# Designing a nanobody against a Burkholderia CdiI immunity protein

The target is a CdiI immunity protein domain-containing protein from Burkholderia (the chain below may be one domain of it). Immunity proteins of this family protect bacteria from toxins delivered by neighbouring cells of their own kind. The site poses a mixed chemical problem. A small greasy patch sits among acidic and polar side chains, so a binder has to bury oily surface while also giving the nearby charges and hydrogen-bonding groups suitable partners.

The binder is a nanobody, a single antibody domain that makes its contacts through three loops, CDR1, CDR2 and CDR3. Both structures and outcomes here are computed, not measured: they are plausible predictions from a structural model, and none has been verified.

Target sequence: MDTKHVELDQFISIYFGQDFDLFGNTIPEIVADYVSSSTEAERKKLLFDIDEFISLHPTDMEDAFENQFGKWFGVDLWGHTAKSFLEEIKRLLP

Starting nanobody sequence: QVQLVESGGGPVEAGGSLRLSCAASGRTDSIKYMAWFRQAPGKEREFLSVLRWNTGRTSIADSVKGRFTMSRDPAKITVYLQMNGLKPEDTAVYYCAAASNPKYLLIYPDSDGADWGQGTQVTVSS

A model of the two together, with the target as the first chain:
């Protein structure tokens, strides 16, 4: 099975899925838990997956993000667009 | 390696309550998450709840929300599952699990990334 963006997919489904409040109530708090539970290799992969997603969707990012994650993840409910969310995650990664 | 021992199962009448315990021992400093699952005869293992060890925060599966709650006692390195309003459909073997990464409980529970107890039987009579 070819699962592009595996670390991004897992990250969003675990940390911003129905169990998100397990990890915290704010994006910085949730990302801090991811950082504490992940390896450096996983964090590098997440950063790569984010950059690749952005590069593949220069004009259709919001639709692509909604198609892939929007069935269960309401990024607008977090006060973000897909672009601003992905950039915020990148900013919070060490 | 973490050893997990569940207890508190048994027979109970419908509408009744049970409190399950899961005591952890061994390399417990590696535990960041603990979870409860159950498996009824002939069915796949079902996720019930997960607890983040360092904060005590929990998440409960929708199918049992309002009836089941998860909690911990950090002094005893133990988690609990309080089960109220039990129904015959709750009859199953209940398993405790522990992991250092939540993906081994929430995404890949069938992998070898988590430690599992042997289970405790809950039987709810009508």
């Amino acid at each position: 099975m070819d699962t592009k963006h595996v670390e991004l997919d897992q990250f969003i489904s675990i940390y911003f899925g129905q169990d998100f409040d397990l990890f915290g109530n704010t994006i910085p708090e949730i990302v801090a838990d991811y950082v504490s539970s992940s390896t450096e290799a996983e964090r590098k992969k997440l950063l790569f997956d984010i950059d690749e997603f952005i590069s593949l969707h220069p004009t259709d990012m919001e639709d692509a993000f909604e198609n892939q994650f929007g069935k269960w993840f309401g990024v607008d409910l977090w006060g973000h667009t897909a672009k601003s969310f992905l950039e915020e995650i990148k900013r919070l990664l060490p | 390696q973490v050893q997990l021992v569940e207890s508190g199962g048994g027979p109970v009448e419908a509408g009744g309550s049970l409190r399950l315990s899961c005591a952890a021992s061994g390399r417990t400093d590696s535990i960041k998450y603990m979870a409860w699952f159950r498996q009824a005869p002939g069915k796949e293992r079902e996720f019930l709840s997960v607890l983040r060890w360092n904060t005590g925060r929990t998440s409960i599966a929708d199918s049992v929300k309002g009836r089941f709650t998860m909690s911990r006692d950090p002094a005893k390195i133990t988690v609990y599952l309080q089960m109220n309003g039990l129904k015959p459909e709750d009859t199953a073997v209940y398993y405790c699990a522990a992991a250092s990464n939540p993906k081994y409980l929430l995404i890949y529970p069938d992998s070898d990334g988590a430690d599992w107890g042997q289970g405790t039987q809950v039987t709810v009579s009508s």

Residues are numbered sequentially along each chain, not by an antibody scheme. On the target, the greasy patch is I14, L22 and F23. Around it lie the acids D19, D21, D33 and E42 and the polar residues Q10, S36 and S37.

In the starting model, the binder's CDR1 placed Y33 on L22 and F23, with a hydrogen bond to D33, while K32 bonded to the backbone of S36. In CDR2, V50, R52 and R57 all touched L22; R52 also formed a salt bridge with D33, R57 bonded to the backbone of D21, and S59 bonded to D19. In CDR3, P102 covered I14 and F23, I107 touched I14, Y108 met Q10, K103 paired with E42, and N101 bonded to the backbone of S37. This nanobody was the first reference. Each design below was compared with the reference of its moment.

## 1. P102F and I107S

This design made two swaps in the binder's CDR3, P102F and I107S. Together they were predicted to be strongly deleterious, and the reference stayed as it was. P102 had covered I14 and F23 on the target, and I107 had rested on I14. With both changed, the model could no longer place either residue dependably. Serine is small and polar, so it probably suited greasy I14 poorly, but the pair does not show which swap did the harm.

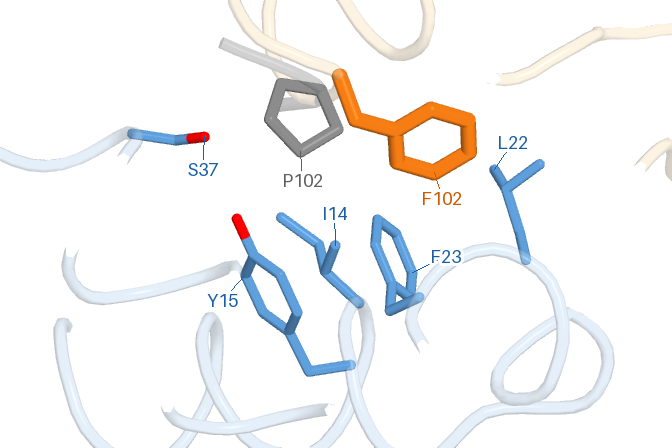
Close-up of P102F with target residues I14, Y15, L22, F23 and S37; the old side chain is gray, the new one orange and the target's residues blue. These views use one predicted model apiece and draw its polar contacts as dashes; the text goes by what most predictions agree on, which may be fewer bonds.

## 2. R57N and N101L

Here R57N in CDR2 was combined with N101L in CDR3. The pair was predicted to be strongly deleterious and was not kept. R57 had bonded to the backbone of the target's D21 and lain against L22, while N101 had bonded to the backbone of S37. Neither new residue was placed with any certainty. Leucine cannot make a side-chain hydrogen bond, so the link to S37 was probably forfeited, though the blame cannot be divided between the swaps.

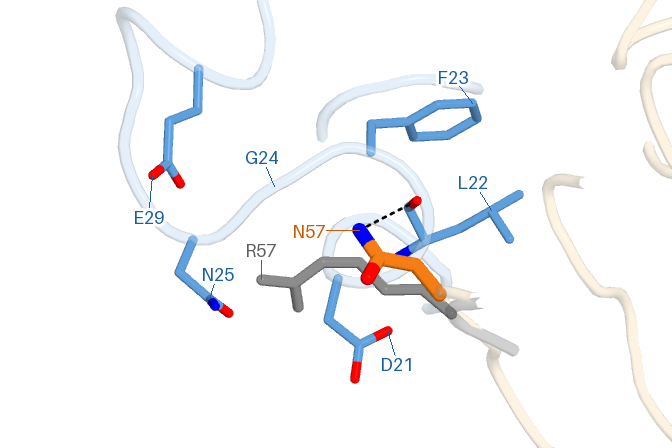
Close-up of R57N with target residues D21, L22, F23, G24, N25 and E29.

## 3. K32R

This design carried a single CDR1 swap, K32R. It was predicted to be neutral, and the reference was left unchanged. K32 had bonded to the backbone of the target's S36. R32 kept that bond, added one to the S36 side chain and lay against the same residue. Both side chains are long and positively charged, which may be why the exchange mattered so little; the extra contact brought no predicted gain.

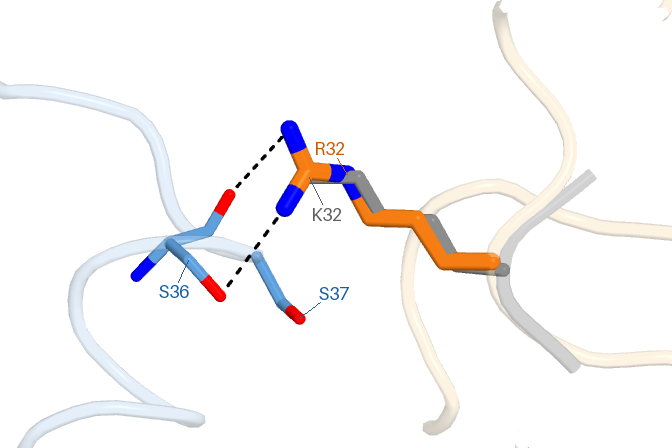
Close-up of K32R with target residues S36 and S37.

## 4. Y33W

The swap was Y33W, in the middle of CDR1's contact with the greasy patch. It was predicted to be deleterious, and the reference stood. W33 still lay on the target's L22 and F23 but lost the hydrogen bond to D33. Around it, the binder's V50, R52 and R57 all lost their contact with L22. A likely reason is size: the larger tryptophan seems to have claimed space that its neighbours had been sharing.

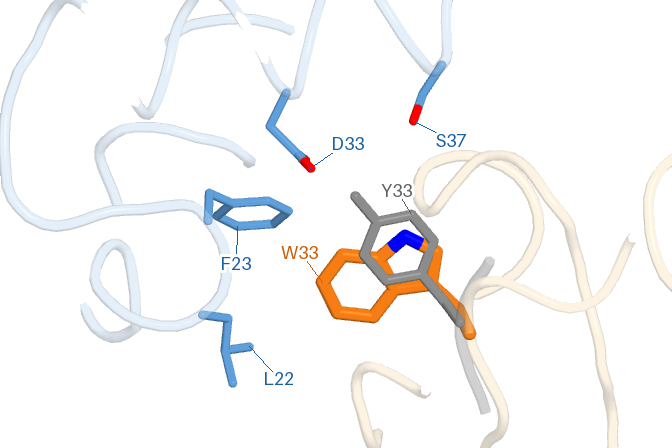
Close-up of Y33W with target residues L22, F23, D33 and S37.

## 5. N101F and P102M

Two adjacent CDR3 residues changed together, N101F and P102M. The design was predicted to be strongly deleterious and was set aside. N101 had held the backbone of the target's S37, and P102 had covered I14 and F23. The model settled on no dependable position for either replacement. Phenylalanine has no side-chain group to replace asparagine's hydrogen bond, which may have contributed, but the two effects cannot be separated.

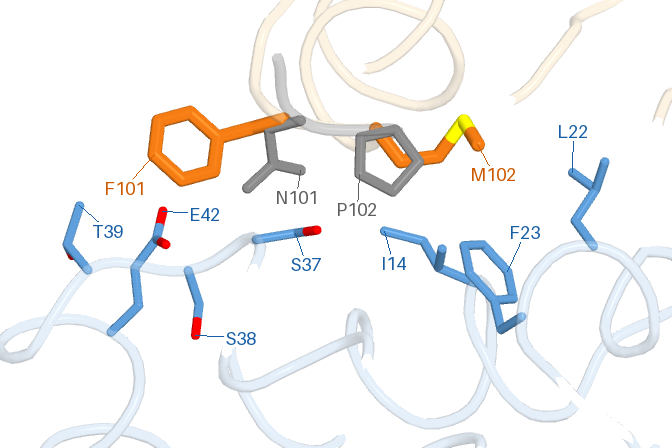
Close-up of P102M and N101F with target residues I14, L22, F23, S37, S38, T39 and E42.

## 6. Y108F

This design made one swap near the end of CDR3, Y108F, which removes only a hydroxyl group. It was predicted to be neutral, and the reference did not change. Y108 had both bonded to the target's Q10 and lain against it; F108 kept only the second contact. Elsewhere, R52 gained a bond to the backbone of F23, and P102 reached Y15. The aromatic ring, which both versions share, probably does most of the work here.

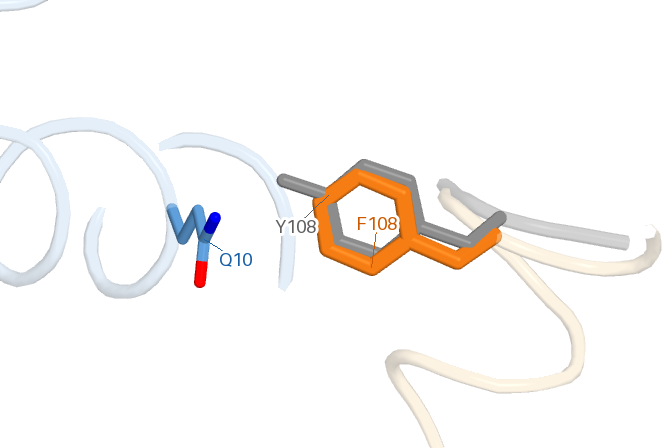
Close-up of Y108F with target residue Q10.

## 7. Y33F and N54K

Y33F in CDR1 was paired with N54K in CDR2. The design was predicted to be beneficial and became the new reference. F33 stayed on the target's L22 and F23 but gave up the hydrogen bond to D33. Position 54 had no lasting contact before or after. Nearby, R52 gained a bond to S36, and I107 now touched Q10. An added positive charge facing an acidic target might help at a distance, but the gain belongs to the pair, since neither swap was tried alone.

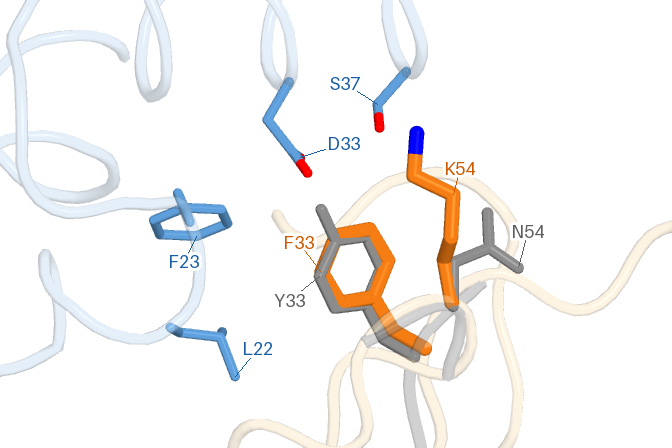
Close-up of Y33F and N54K with target residues L22, F23, D33 and S37.

## 8. I107L

With Y33F and N54K in place, this design added I107L in CDR3. The swap was predicted to be beneficial, and it too was carried forward into the reference. Isoleucine and leucine are equally greasy and differ only in where they branch. Both lay against the target's Q10 and I14, so the listed contacts do not explain the improvement. A slightly better fit of the leucine is possible, but it cannot be read from them.

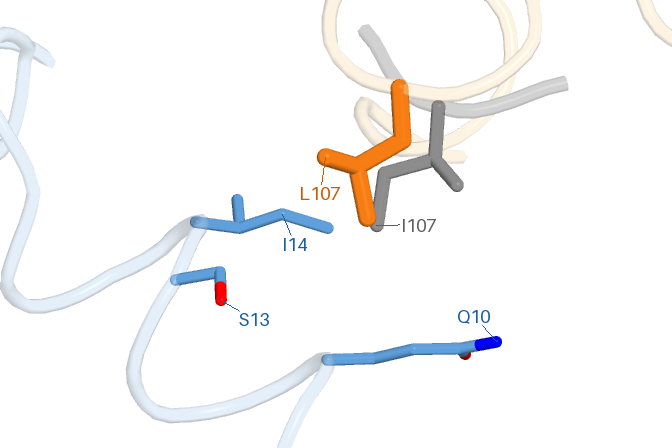
Close-up of I107L with target residues Q10, S13 and I14.

## 9. T58R and L106K

This design put two positive charges into the binder, T58R in CDR2 and L106K in CDR3. It was predicted to be strongly deleterious, and the reference was retained. T58 had only grazed the target's D21 and L22, and R58 did little more than graze L22. L106 had sat lightly near I14, D19 and F23; K106 formed a salt bridge with D19. That new pairing evidently did not rescue the design. Placing a charge beside greasy I14 and F23 may have been costly, though R58 could equally be at fault.

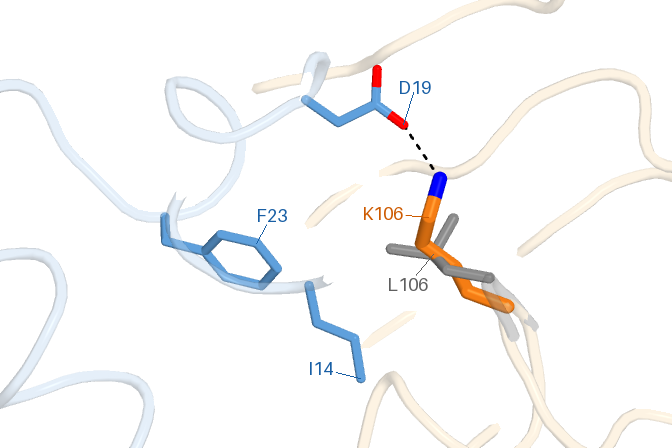
Close-up of L106K with target residues I14, D19 and F23.

## 10. R52W and R57N

Both swaps fell in CDR2, R52W and R57N, and both removed a positive charge. Together they were predicted to be strongly deleterious, so the reference was kept. W52 touched the target's L22, F23, D33 and S37 and bonded to D33, but lost R52's salt bridge with D33 and its bond to S36. N57 stayed on L22 while its hydrogen bond moved from the backbone of D21 to that of L22. Contacts were plentiful, so lost charge opposite an acidic surface is a plausible cause, shared between the swaps in unknown proportion.

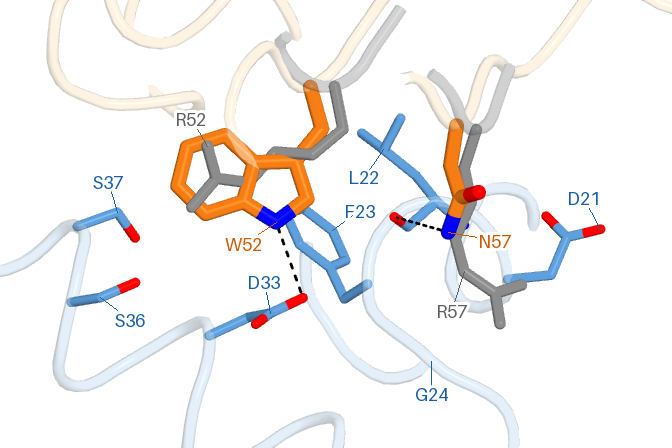
Close-up of R52W and R57N with target residues D21, L22, F23, G24, D33, S36 and S37.

## 11. K103N

A single CDR3 swap, K103N, was tested here. It was predicted to be strongly deleterious, and the reference remained in place. K103 had formed a salt bridge with the target's E42. N103 bonded to Q10 instead, leaving E42 without its charged partner, and the neighbouring N101 lost its bond to the backbone of S37. New contacts from K32 to S37 and from L106 to I14 did not make up for this. Asparagine is shorter and uncharged, so losing the charge pair is the likeliest reason.

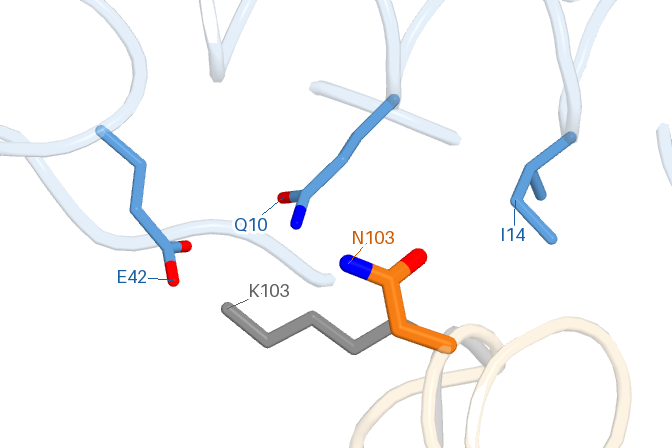
Close-up of K103N with target residues Q10, I14 and E42.

## 12. P102L

P102L, in CDR3, exchanged one greasy residue for another. It was predicted to be strongly deleterious and was not adopted. P102 had covered the target's I14 and F23, whereas L102 had no dependable placement in the model. Because leucine is also oily, greasiness alone does not seem to be enough at this position. Proline's compact, rigid ring may be what matters.

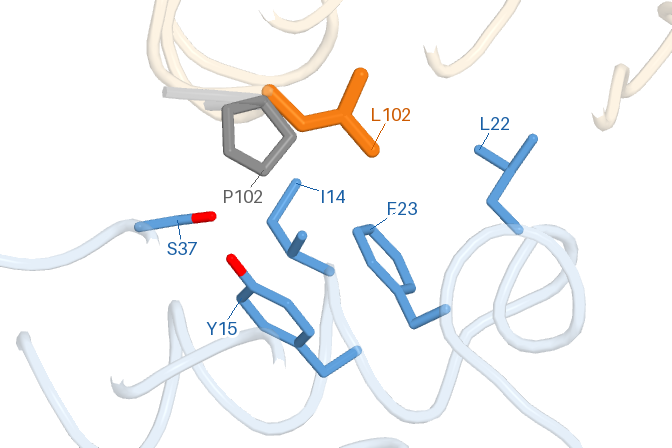
Close-up of P102L with target residues I14, Y15, L22, F23 and S37.

## 13. F33L

This design changed the phenylalanine now at position 33 of CDR1 to leucine, F33L. It was predicted to be deleterious, and the reference kept its phenylalanine. F33 had lain across the target's L22 and F23; L33 only skimmed L22. Around it, the bonds from K32 and R52 to S36 and from N101 to S37 disappeared, while K54 gained one to S36 and R52 moved onto F23. Leucine is greasy but lacks a flat aromatic face, which probably explains the weaker hold on the patch.

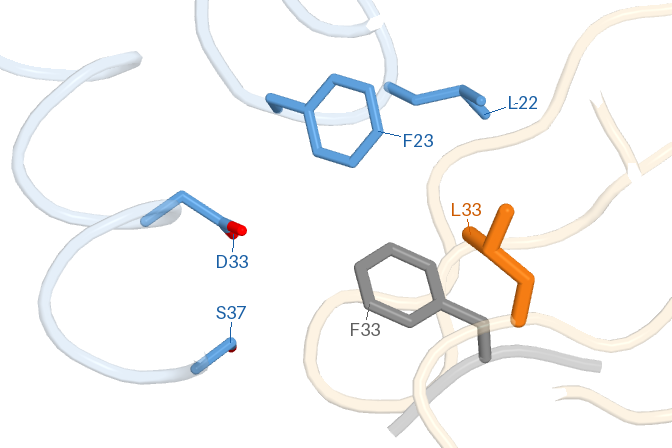
Close-up of F33L with target residues L22, F23, D33 and S37.

## 14. R57K

The swap was R57K in CDR2, which keeps the positive charge. Even so, it was predicted to be strongly deleterious, and R57 stayed in the reference. K57 still bonded to the backbone of the target's D21 but no longer touched L22, and R52 lost its bond to S36. Charge alone therefore seems insufficient here. Arginine's larger end group probably lets it cover L22 and hold D21 at once.

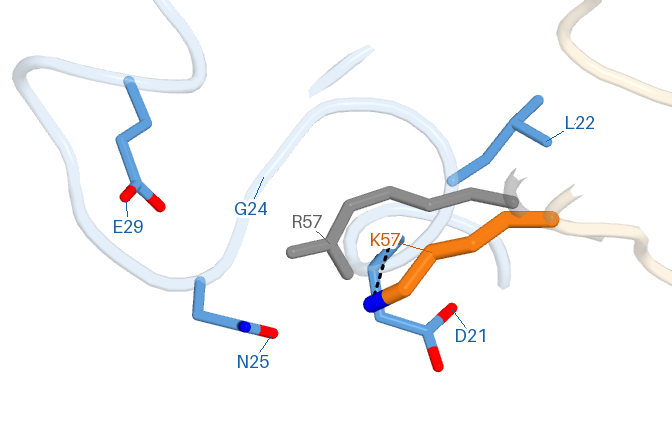
Close-up of R57K with target residues D21, L22, G24, N25 and E29.

## 15. S100D

S100D introduced a negative charge at the start of CDR3's contact region. It was predicted to be neutral, and the reference was not altered. Both S100 and D100 made only slight contact with the target's S37. A side chain that is hardly engaged has little to lose, which probably accounts for the result.

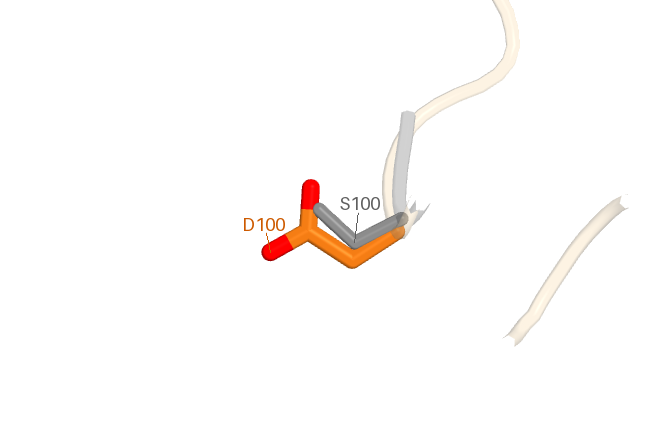
Close-up of S100D, with no target residue close enough to be drawn.

## 16. Y108S

This design returned to the end of CDR3 with Y108S, removing the whole aromatic ring. It was predicted to be deleterious, and the reference kept its tyrosine. Y108 had bonded to the target's Q10 and lain against it; S108 made no lasting contact at all. As Y108F had cost nothing noticeable, the loss here probably comes from the missing ring more than the missing hydroxyl.

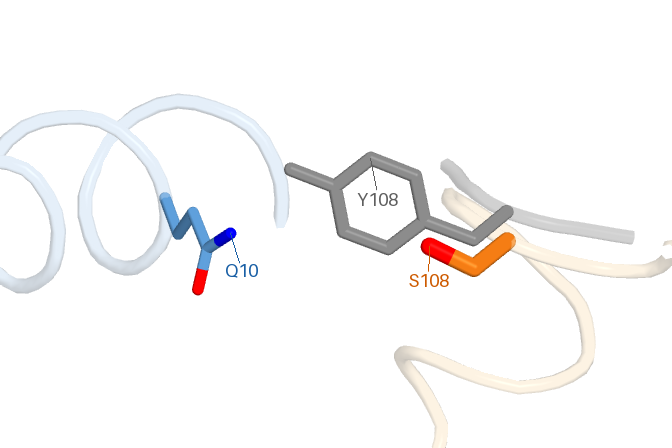
Close-up of Y108S with target residue Q10.

## 17. P102N

P102N put a polar side chain at the CDR3 position that covers the target's I14 and F23. It was predicted to be strongly deleterious, and P102 was retained. The model could not settle N102 against the target. Asparagine's polarity suits a greasy patch poorly, but leucine had fared just as badly here, so the loss of proline's rigid ring remains the reason that best fits both.

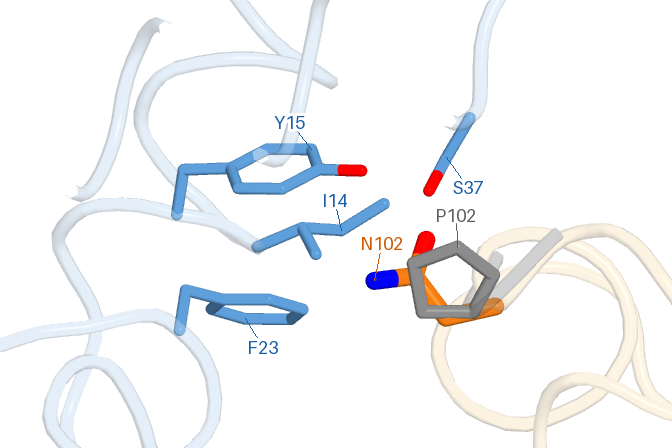
Close-up of P102N with target residues I14, Y15, F23 and S37.

## 18. R52N

The swap was R52N in CDR2, replacing a long charged side chain with a short neutral one. It was predicted to be beneficial and became the reference. R52 had lain on the target's L22 and D33, formed a salt bridge with D33 and bonded to S36. N52 gave up the salt bridge and the S36 bond, yet kept a hydrogen bond to D33, stayed on L22 and gained a bond to the L22 backbone. A compact polar side chain probably serves this crowded spot well, although the contacts alone would not have made the gain obvious.

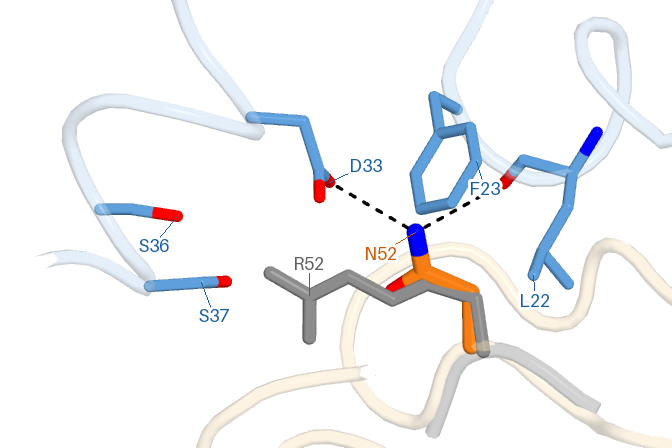
Close-up of R52N with target residues L22, F23, D33, S36 and S37.

## The final design

The best design overall was this last reference, which carries Y33F, N54K, I107L and R52N. It was predicted to be much better than the starting nanobody, with a confidently modelled interface.

Final nanobody sequence: QVQLVESGGGPVEAGGSLRLSCAASGRTDSIKFMAWFRQAPGKEREFLSVLNWKTGRTSIADSVKGRFTMSRDPAKITVYLQMNGLKPEDTAVYYCAAASNPKYLLLYPDSDGADWGQGTQVTVSS

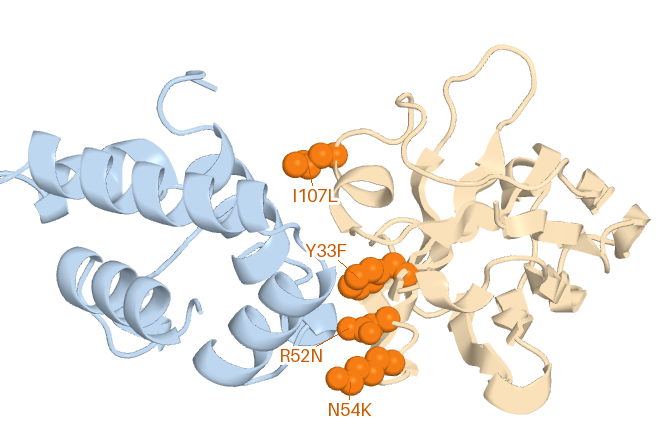
The whole final complex, with the target pale blue, the binder pale orange and the side chains that differ from the start shown as orange spheres.

## What this target wants from a binder

The predictions favor a binder that covers the target's greasy patch with well-fitted side chains and anchors itself to the polar rim. Position 33 calls for an aromatic ring of moderate size: tryptophan and leucine both fared worse, while phenylalanine did well, though it arrived together with N54K. Position 102 favors proline, since every replacement came out much worse, including leucine and asparagine on their own. At position 107, leucine was preferred to isoleucine for reasons the contacts do not show.

Around the patch, the predictions favor arginine at 57, where even lysine was costly, and lysine at 103, opposite E42. Position 52 did better with short, polar asparagine than with arginine, so a salt bridge is not always worth keeping. Position 108 needs its aromatic ring more than its hydroxyl. N101 is best left alone, although its replacements were only tested alongside other swaps. Positions 32 and 100 tolerated the single changes tried.

What the predictions advise against is trading a well-fitted side chain for one that merely shares its charge or greasiness, or counting new contacts as proof of gain. The lysine tried at 106 formed a salt bridge in a design that still fared far worse, though T58R came with it.